Designing a minibinder against a CHC2-type zinc finger protein

The binder covers a mixed surface on its target, a CHC2-type zinc finger domain-containing protein from Ktedonobacterales. Helices supply hydrophobic side chains interspersed with polar and acidic ones, and the neighboring loops add prolines and histidines.

Target sequence: MTPEPLAFPRAARSTTTGLIAWVNEELDLRDVVEKTRPETALRDAGKGCIGWCPWHDDTSAQSDGTPGTPSLYVVRDKLHGWSWRCLSTNCGANSGPMHHAFDWLLWHCAGQLPQAMALANEWKGQRDE

Starting binder sequence: MTEEELRKRVEEIAEKISKIAEKKGYYVYPFQDDLDGSYWLTIYIPFYEDDKEYMRSVHIRLN

Structure prediction before any mutation:
Amino acid sequence: MTPEPLAFPRAARSTTTGLIAWVNEELDLRDVVEKTRPETALRDAGKGCIGWCPWHDDTSAQSDGTPGTPSLYVVRDKLHGWSWRCLSTNCGANSGPMHHAFDWLLWHCAGQLPQAMALANEWKGQRDE
Amino acid sequence: MTEEELRKRVEEIAEKISKIAEKKGYYVYPFQDDLDGSYWLTIYIPFYEDDKEYMRSVHIRLN
């Protein structure tokens, strides 16, 4: 059976584009989040995982005195792999669509491309042995 | 317009943008947002600051 085509074309010709696409589509972001940001304390929550957002103060009590709630969502996108987002409207990680797994690496590395690529290659090498 | 027709039009736009972006050294990742089904492009843009290489992403909604 021929695999169903993706909804969007992949830019598979560039080595860098291929690595980014692999991260977004094949990397298990749950493991990456847990190892890069263990403070998220991810746990299963129905359609994916929920955890404490590391990009803002997610653990503070709410204004009415109730405990804070985890705002970090990590879910498997049906079409394009794992993604994540903070559901707090006051967090920078709330803006835009769901963020890709590669965006997690960029955020974790403060935008520093060689570091993000090194992590991507490290994870890919582990999968390939 | 059917969902299939919309998807095909979005794929055509994404392919055209991807070809232009690759000539400029950018990386384009098209996707469908699982939250509301909207179609997007993520463009990864490398840049240099103080001789260090960085990358940022921008997200463009197609519908």

The binder has 63 residues, forming a helix and three strands. Its first strand runs past target Thr17, Ile20, Glu25 and His100. The second places Tyr44 against target Ile20, Phe102, Asp103 and Leu106, and the third makes backbone hydrogen bonds with target Gly111 and Leu113. All structures and outcomes here come from a computational model: they are plausible predictions that no experiment has checked.

Every substitution is in the binder, and each mutant is built from and compared with the current lead, initially the starting design.

Mutant 1. Gln32→Phe leaves the ranking about where it was. This first-strand glutamine only grazes the target, whereas phenylalanine rests against target Thr2, Pro3 and Leu79 and makes a backbone hydrogen bond to His80. The added contacts bring no clear benefit, so the substitution is dropped.

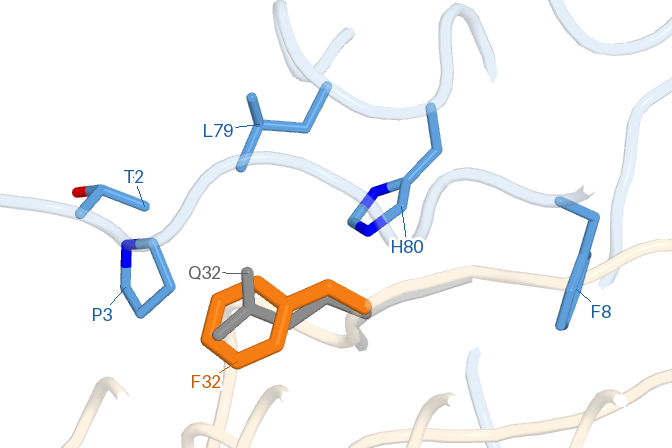
Gln32→Phe near target Thr2, Pro3, Leu79 and His80, with the old side chain in gray, the new one in orange and target residues in blue. These views use one predicted model apiece and draw its polar contacts as dashes; the text goes by what most predictions agree on, which may be fewer bonds.

Mutant 2. With Glu22→Lys, predicted affinity is essentially unchanged. Neither side chain at this helix position keeps a steady contact with the target, which probably explains why reversing the charge matters so little. Glutamate stays.

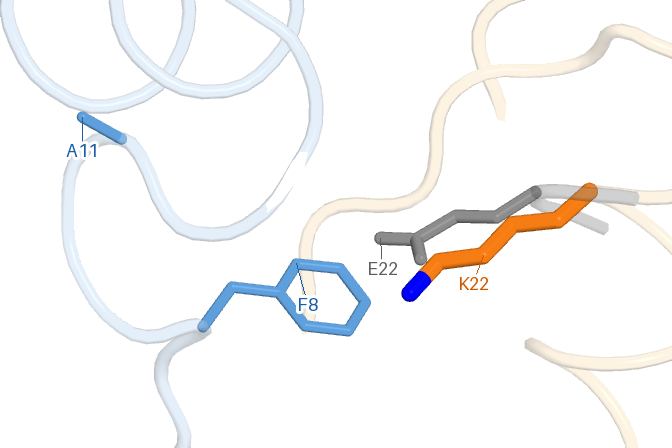
Glu22→Lys, shown with target Phe8 and Ala11.

Mutant 3. Tyr27→Phe ranks level with the current lead. The first-strand tyrosine lies against target Thr16, Thr17 and Ile20; phenylalanine keeps Thr16 and Ile20 but loses Thr17. The hydroxyl appears to contribute little, and the lead is unchanged.

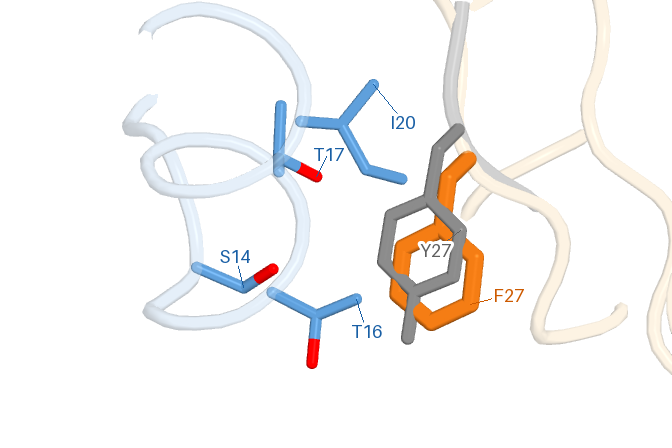
Tyr27→Phe beside target Ser14, Thr16, Thr17 and Ile20.

Mutant 4. Tyr27→Phe, Val28→Ala and Ser57→Lys together are strongly disfavored by the calculation, which finds no reliable placement for the binder. In the lead, Val28 has no steady target contact, and Ser57, on the third strand, hydrogen bonds to target Asp103. Since Phe27 is tolerated alone, suspicion falls on the other substitutions: alanine may weaken the strand, or lysine may be too long for its site despite the attractive charge.

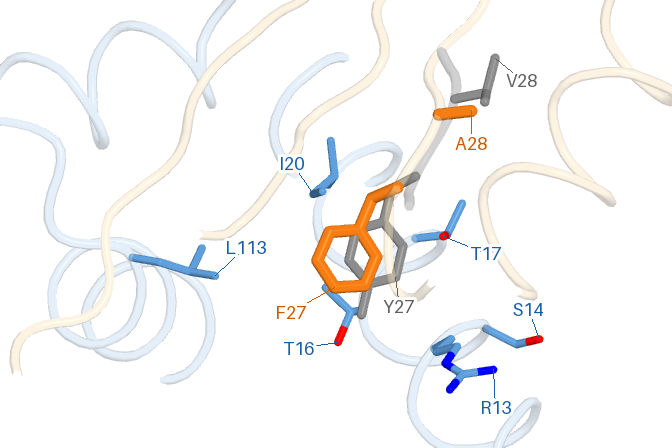
Tyr27→Phe and Val28→Ala, with target Arg13, Ser14, Thr16, Thr17, Ile20 and Leu113.

Mutant 5. Phe31→Tyr makes no appreciable difference to the ranking. The first-strand phenylalanine touches target His80, Pro97 and His100. Tyrosine keeps the histidines, loses the proline and finds no hydrogen-bond partner for its hydroxyl. It is not adopted.

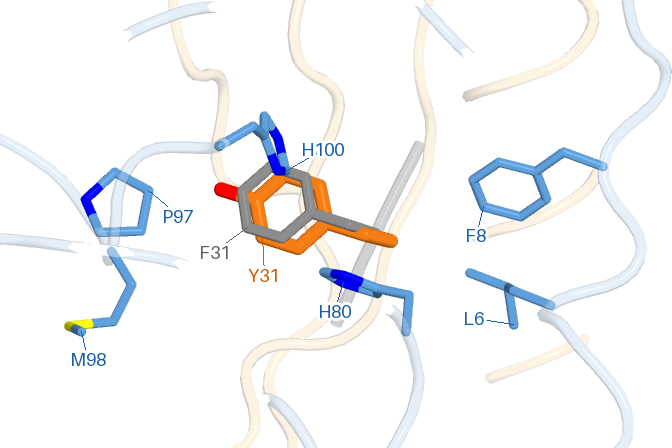
Phe31→Tyr near target His80, Pro97 and His100.

Mutant 6. The combination of Pro30→Gln, Leu35→Phe and Tyr44→Gln ranks far lower, and the model cannot settle on a bound arrangement. In the lead, Pro30 touches target Phe8 and the loop residue Leu35 touches target Met98. Tyr44 buries its ring against target Ile20, Phe102 and Leu106 while hydrogen bonding to Asp103. Glutamine offers no comparable hydrophobic face, a plausible cause, though its effect is not isolated.

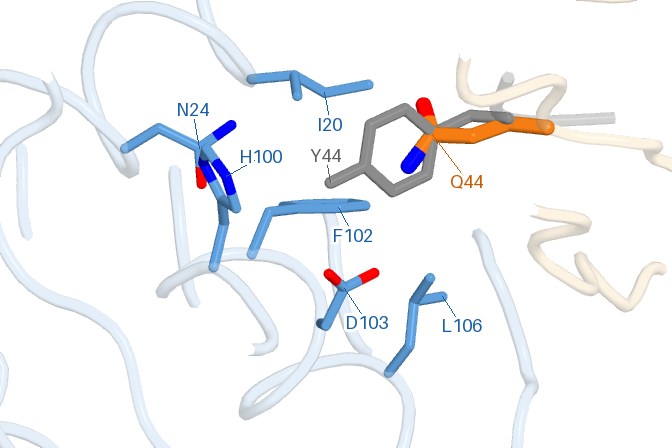
Tyr44→Gln among target Ile20, Phe102, Asp103 and Leu106.

Mutant 7. Phe31→Leu is neither favored nor disfavored. Leucine trades the ring's contacts for one with target Leu6 and a backbone hydrogen bond to His80, while binder Gln32 gains a hydrogen bond to target His100. This stretch seems able to settle in several comparable ways. The lead keeps phenylalanine.

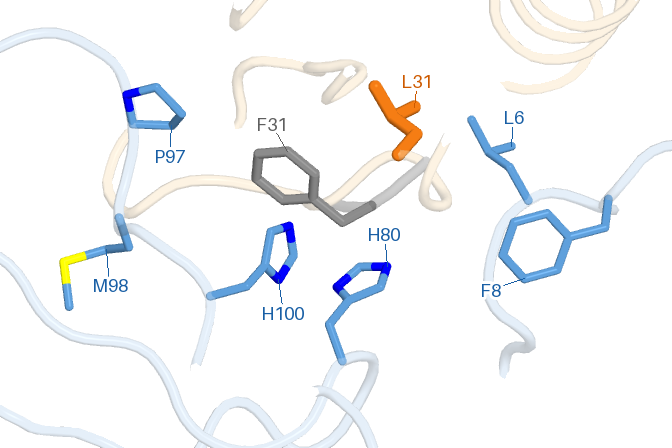
Phe31→Leu with target Leu6, His80, Pro97 and His100.

Mutant 8. Pro30→Trp, Asp34→Trp and Tyr54→Ser are jointly predicted to impair binding. The binder shifts, and Trp30 fails to keep proline's contact with target Phe8. On the third strand, Ser54 only brushes target Gly111 and Gln112, where tyrosine lay against them. In the loop, Trp34 removes a negative charge near target Asp77 and reaches Val75, but any gain there is apparently outweighed.

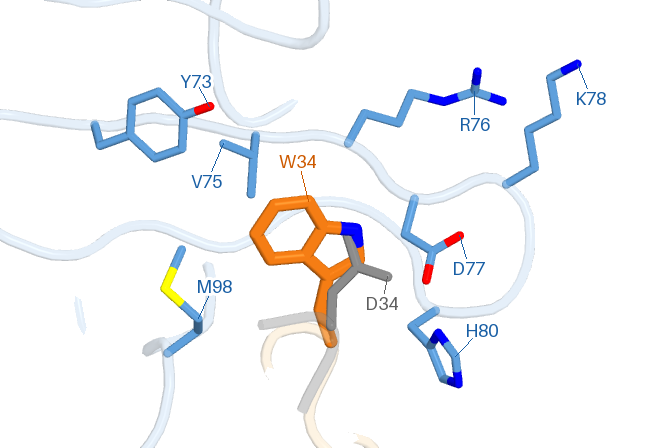
Asp34→Trp near target Val75, Asp77 and Lys78.

Mutant 9. For Leu35→Tyr, the ranking holds roughly steady. Leucine's contact with target Met98 disappears and tyrosine finds no lasting replacement, suggesting that this loop contact adds little. The substitution is set aside.

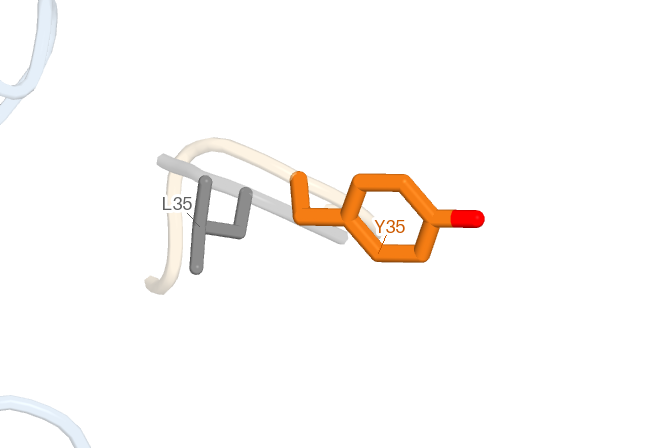
Leu35→Tyr, with the old binder laid onto the new pose and no target residue close enough to be drawn.

Mutant 10. Predicted affinity is much lower with Pro30→Glu, Leu35→Phe and Tyr44→Lys, and no dependable complex emerges. Lysine might in principle pair with target Asp103, but it would also bring a charge into the hydrophobic patch that the tyrosine covers. Replacing Pro30, the partner of target Phe8, or Leu35 may contribute too.

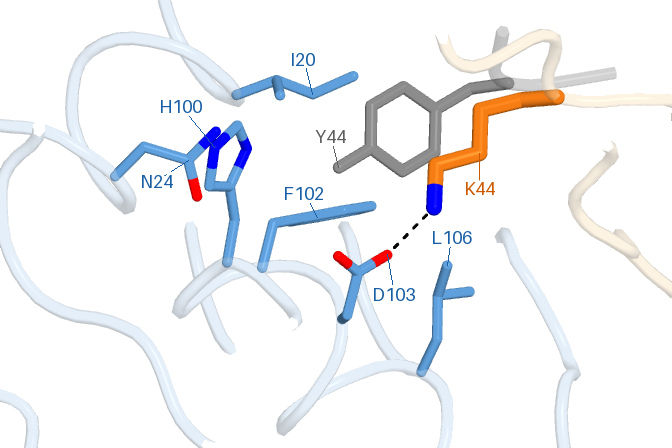
Tyr44→Lys among target Ile20, Phe102, Asp103 and Leu106.

Mutant 11. Pro30→Met, Trp40→Ile and His59→Leu rank lower as a set. Met30 touches target Leu6 instead of Phe8. Ile40 and Leu59, on the second and third strands, still reach target Pro97, but binder Phe31 loses that proline and Leu35 loses target Met98. Flat rings often stack well on proline, so aliphatic replacements may fit less snugly, although the change at position 30 could equally be responsible.

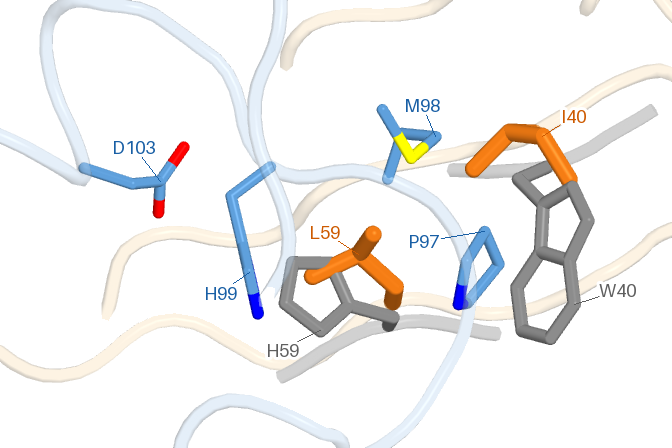
His59→Leu and Trp40→Ile beside target Pro97, Met98 and His99.

Mutant 12. The calculation heavily disfavors Asp33→Glu, Tyr44→Trp and Glu53→Gln, leaving the binder's position uncertain. In the lead, Asp33 hardly reaches the target, and Glu53 hydrogen bonds to target Leu113 through its backbone, which glutamine could also do. Tryptophan at 44 is bulkier than tyrosine and lacks its hydroxyl, so it may fit poorly beside target Asp103. Again, no single substitution can be blamed.

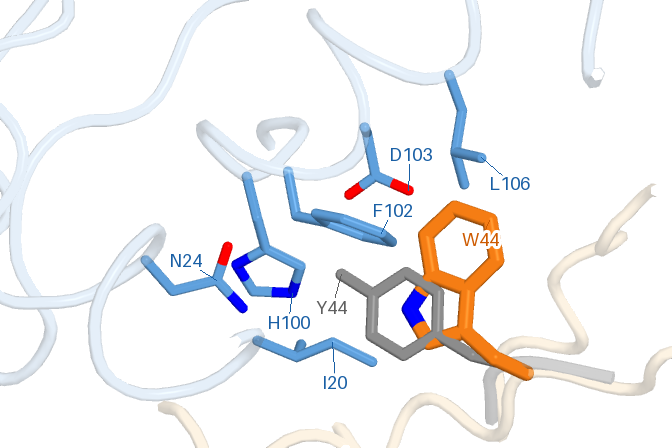
Tyr44→Trp, laid onto the earlier design's pose, with target Ile20, Phe102, Asp103 and Leu106.

Mutant 13. Tyr27→His is predicted to improve binding greatly and becomes the current lead. Histidine preserves the packing against target Thr16, Thr17 and Ile20 and adds hydrogen bonds to Ser14 and Thr17. The binder's helix also engages, with Glu22 hydrogen bonding to target Thr17 and Ala14 touching target Phe8. Binder Thr42 and Ser57 give up their hydrogen bonds to target His100 and Asp103. A compact ring with its own polar nitrogens seems to suit this hydroxyl-rich site better than tyrosine or phenylalanine does.

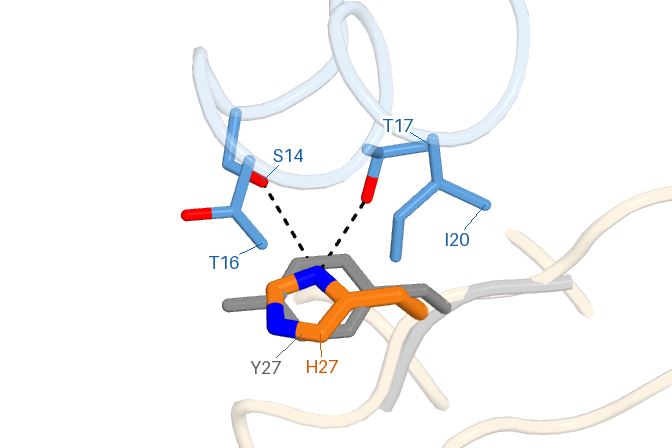
Tyr27→His beside target Ser14, Thr16, Thr17 and Ile20.

Mutant 14. Tyr29→Trp ranks below the new lead. Both first-strand rings lie against target Ala21, Asn24, Glu25 and His100, but tryptophan loses the hydrogen bond to Glu25. The bonds from binder Glu22 to target Thr17 and from His27 to target Ser14 also vanish, suggesting that the larger ring disturbs the neighboring polar network.

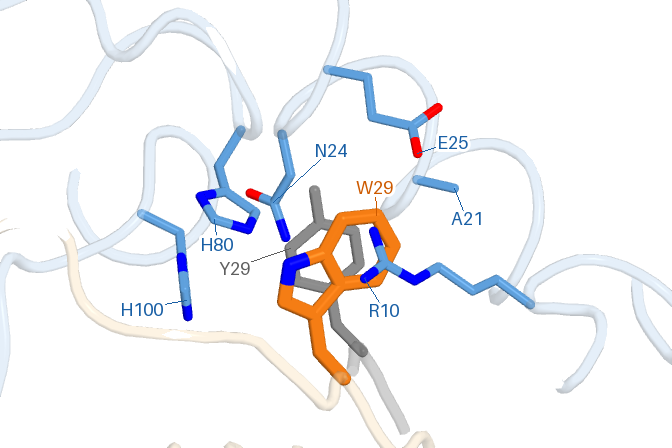
Tyr29→Trp against target Ala21, Asn24, Glu25 and His100.

Mutant 15. With Val10→Leu, His27→Ser and Phe31→Leu, predicted affinity falls. Position 10, in the helix, has no steady target contact either way. Ser27 still hydrogen bonds to target Thr17 but loses Ser14, Thr16 and Ile20, and Leu31 only skims target His80. The binder shifts and its helix contacts lapse. Leu31 was tolerated in the starting design, so losing the histidine ring is a likely, though unproven, cause.

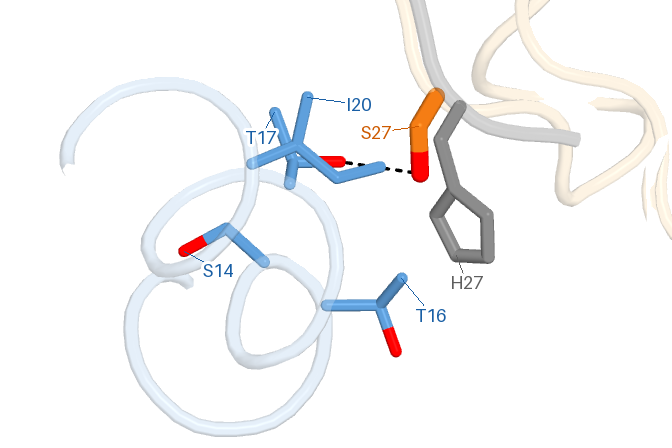
His27→Ser beside target Ser14, Thr16, Thr17 and Ile20.

Mutant 16. Asp33→Glu is disfavored by the calculation. At the end of the first strand, aspartate barely reaches target Pro97 and Met98, while glutamate makes a backbone hydrogen bond to target His80. The binder moves, however, and its Ala14 and Glu22 lose target Phe8 and Thr17. The local gain seems to cost more elsewhere.

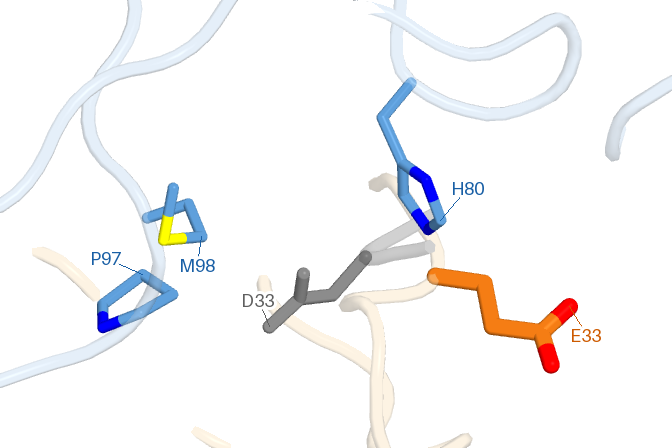
Asp33→Glu near target His80, Pro97 and Met98.

Mutant 17. Glu15→Pro, Gln32→Met and Pro46→Asp rank much lower. In the current lead, Gln32 rests on target Leu79 and makes a backbone hydrogen bond to His80; methionine retains only a glancing touch on Leu79. Position 46, on the second strand, remains marginal. Proline at 15 probably distorts the helix, which would fit the loss of binder Glu22's bond to target Thr17, and His27 also loses target Ser14. These effects cannot be separated.

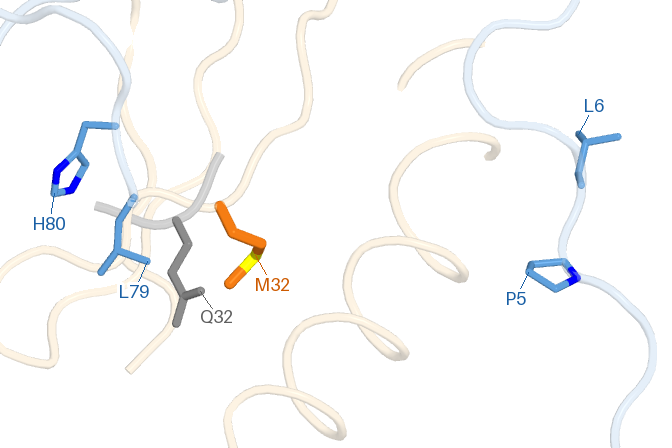
Gln32→Met near target Leu79 and His80.

Mutant 18. Val10→Ala, Asp34→Tyr and His59→Phe rank higher, and all are carried forward. Tyr34 replaces a negative charge beside target Asp77 with a neutral ring that lies against Val75 and Asp77. Phe59 keeps histidine's contacts with target Pro97 and His99, and Ala10 makes no steady contact. Relief of charge repulsion is a reasonable explanation, but the credit belongs to the set.

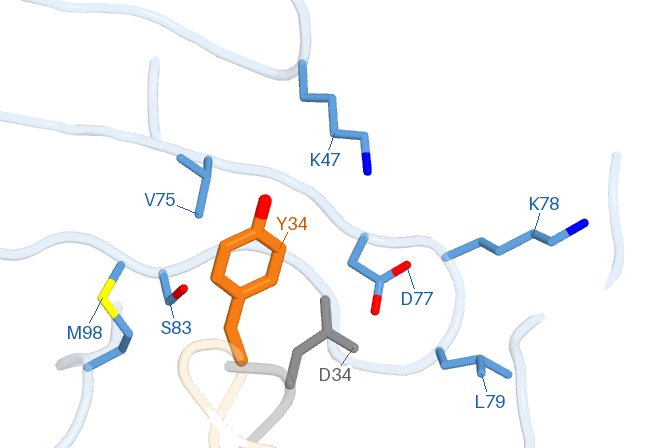
Asp34→Tyr with target Val75, Asp77 and Lys78.

Mutant 18 is the best design overall. It carries Val10→Ala, Tyr27→His, Asp34→Tyr and His59→Phe, ranks far above the starting design, and has a confidently predicted interface.

Final binder sequence: MTEEELRKRAEEIAEKISKIAEKKGYHVYPFQDYLDGSYWLTIYIPFYEDDKEYMRSVFIRLN

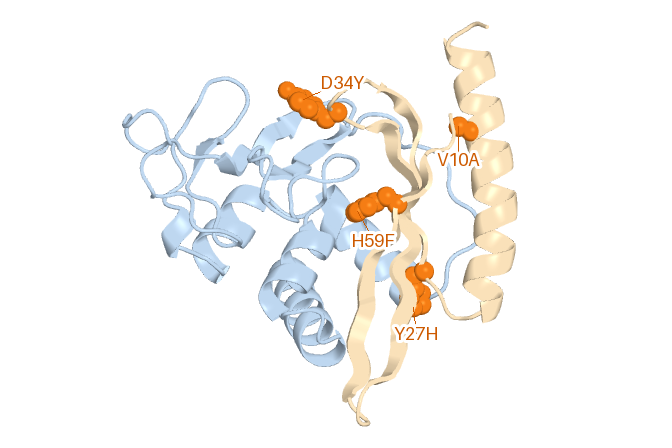
The final complex, with the target in pale blue, the binder in pale orange and the side chains that differ from the start as orange spheres.

Against this target, the predictions most clearly favor histidine at binder position 27, where a small polar ring can cover target Thr16 and Ile20 and hydrogen bond to Ser14 and Thr17. They also favor Tyr29, whose hydroxyl can reach target Glu25, and the shorter aspartate at 33. Tyr44 appears to anchor the hydrophobic patch around target Asp103, although it was only replaced in combinations. The best design also retains Pro30 against target Phe8, and the third-strand segment Glu53 to Met55 along target Gly111 to Leu113.

With less certainty, the calculations favor aromatic rings at binder positions 40 and 59 beside target Pro97, and a neutral ring at 34 beside target Asp77. Positions 31 and 35 tolerated the single substitutions tried in the starting design. The predictions argue against tryptophan at 29, and suggest avoiding replacement of Tyr44, proline within the helix, and changes that pull that helix away from target Phe8 and Thr17.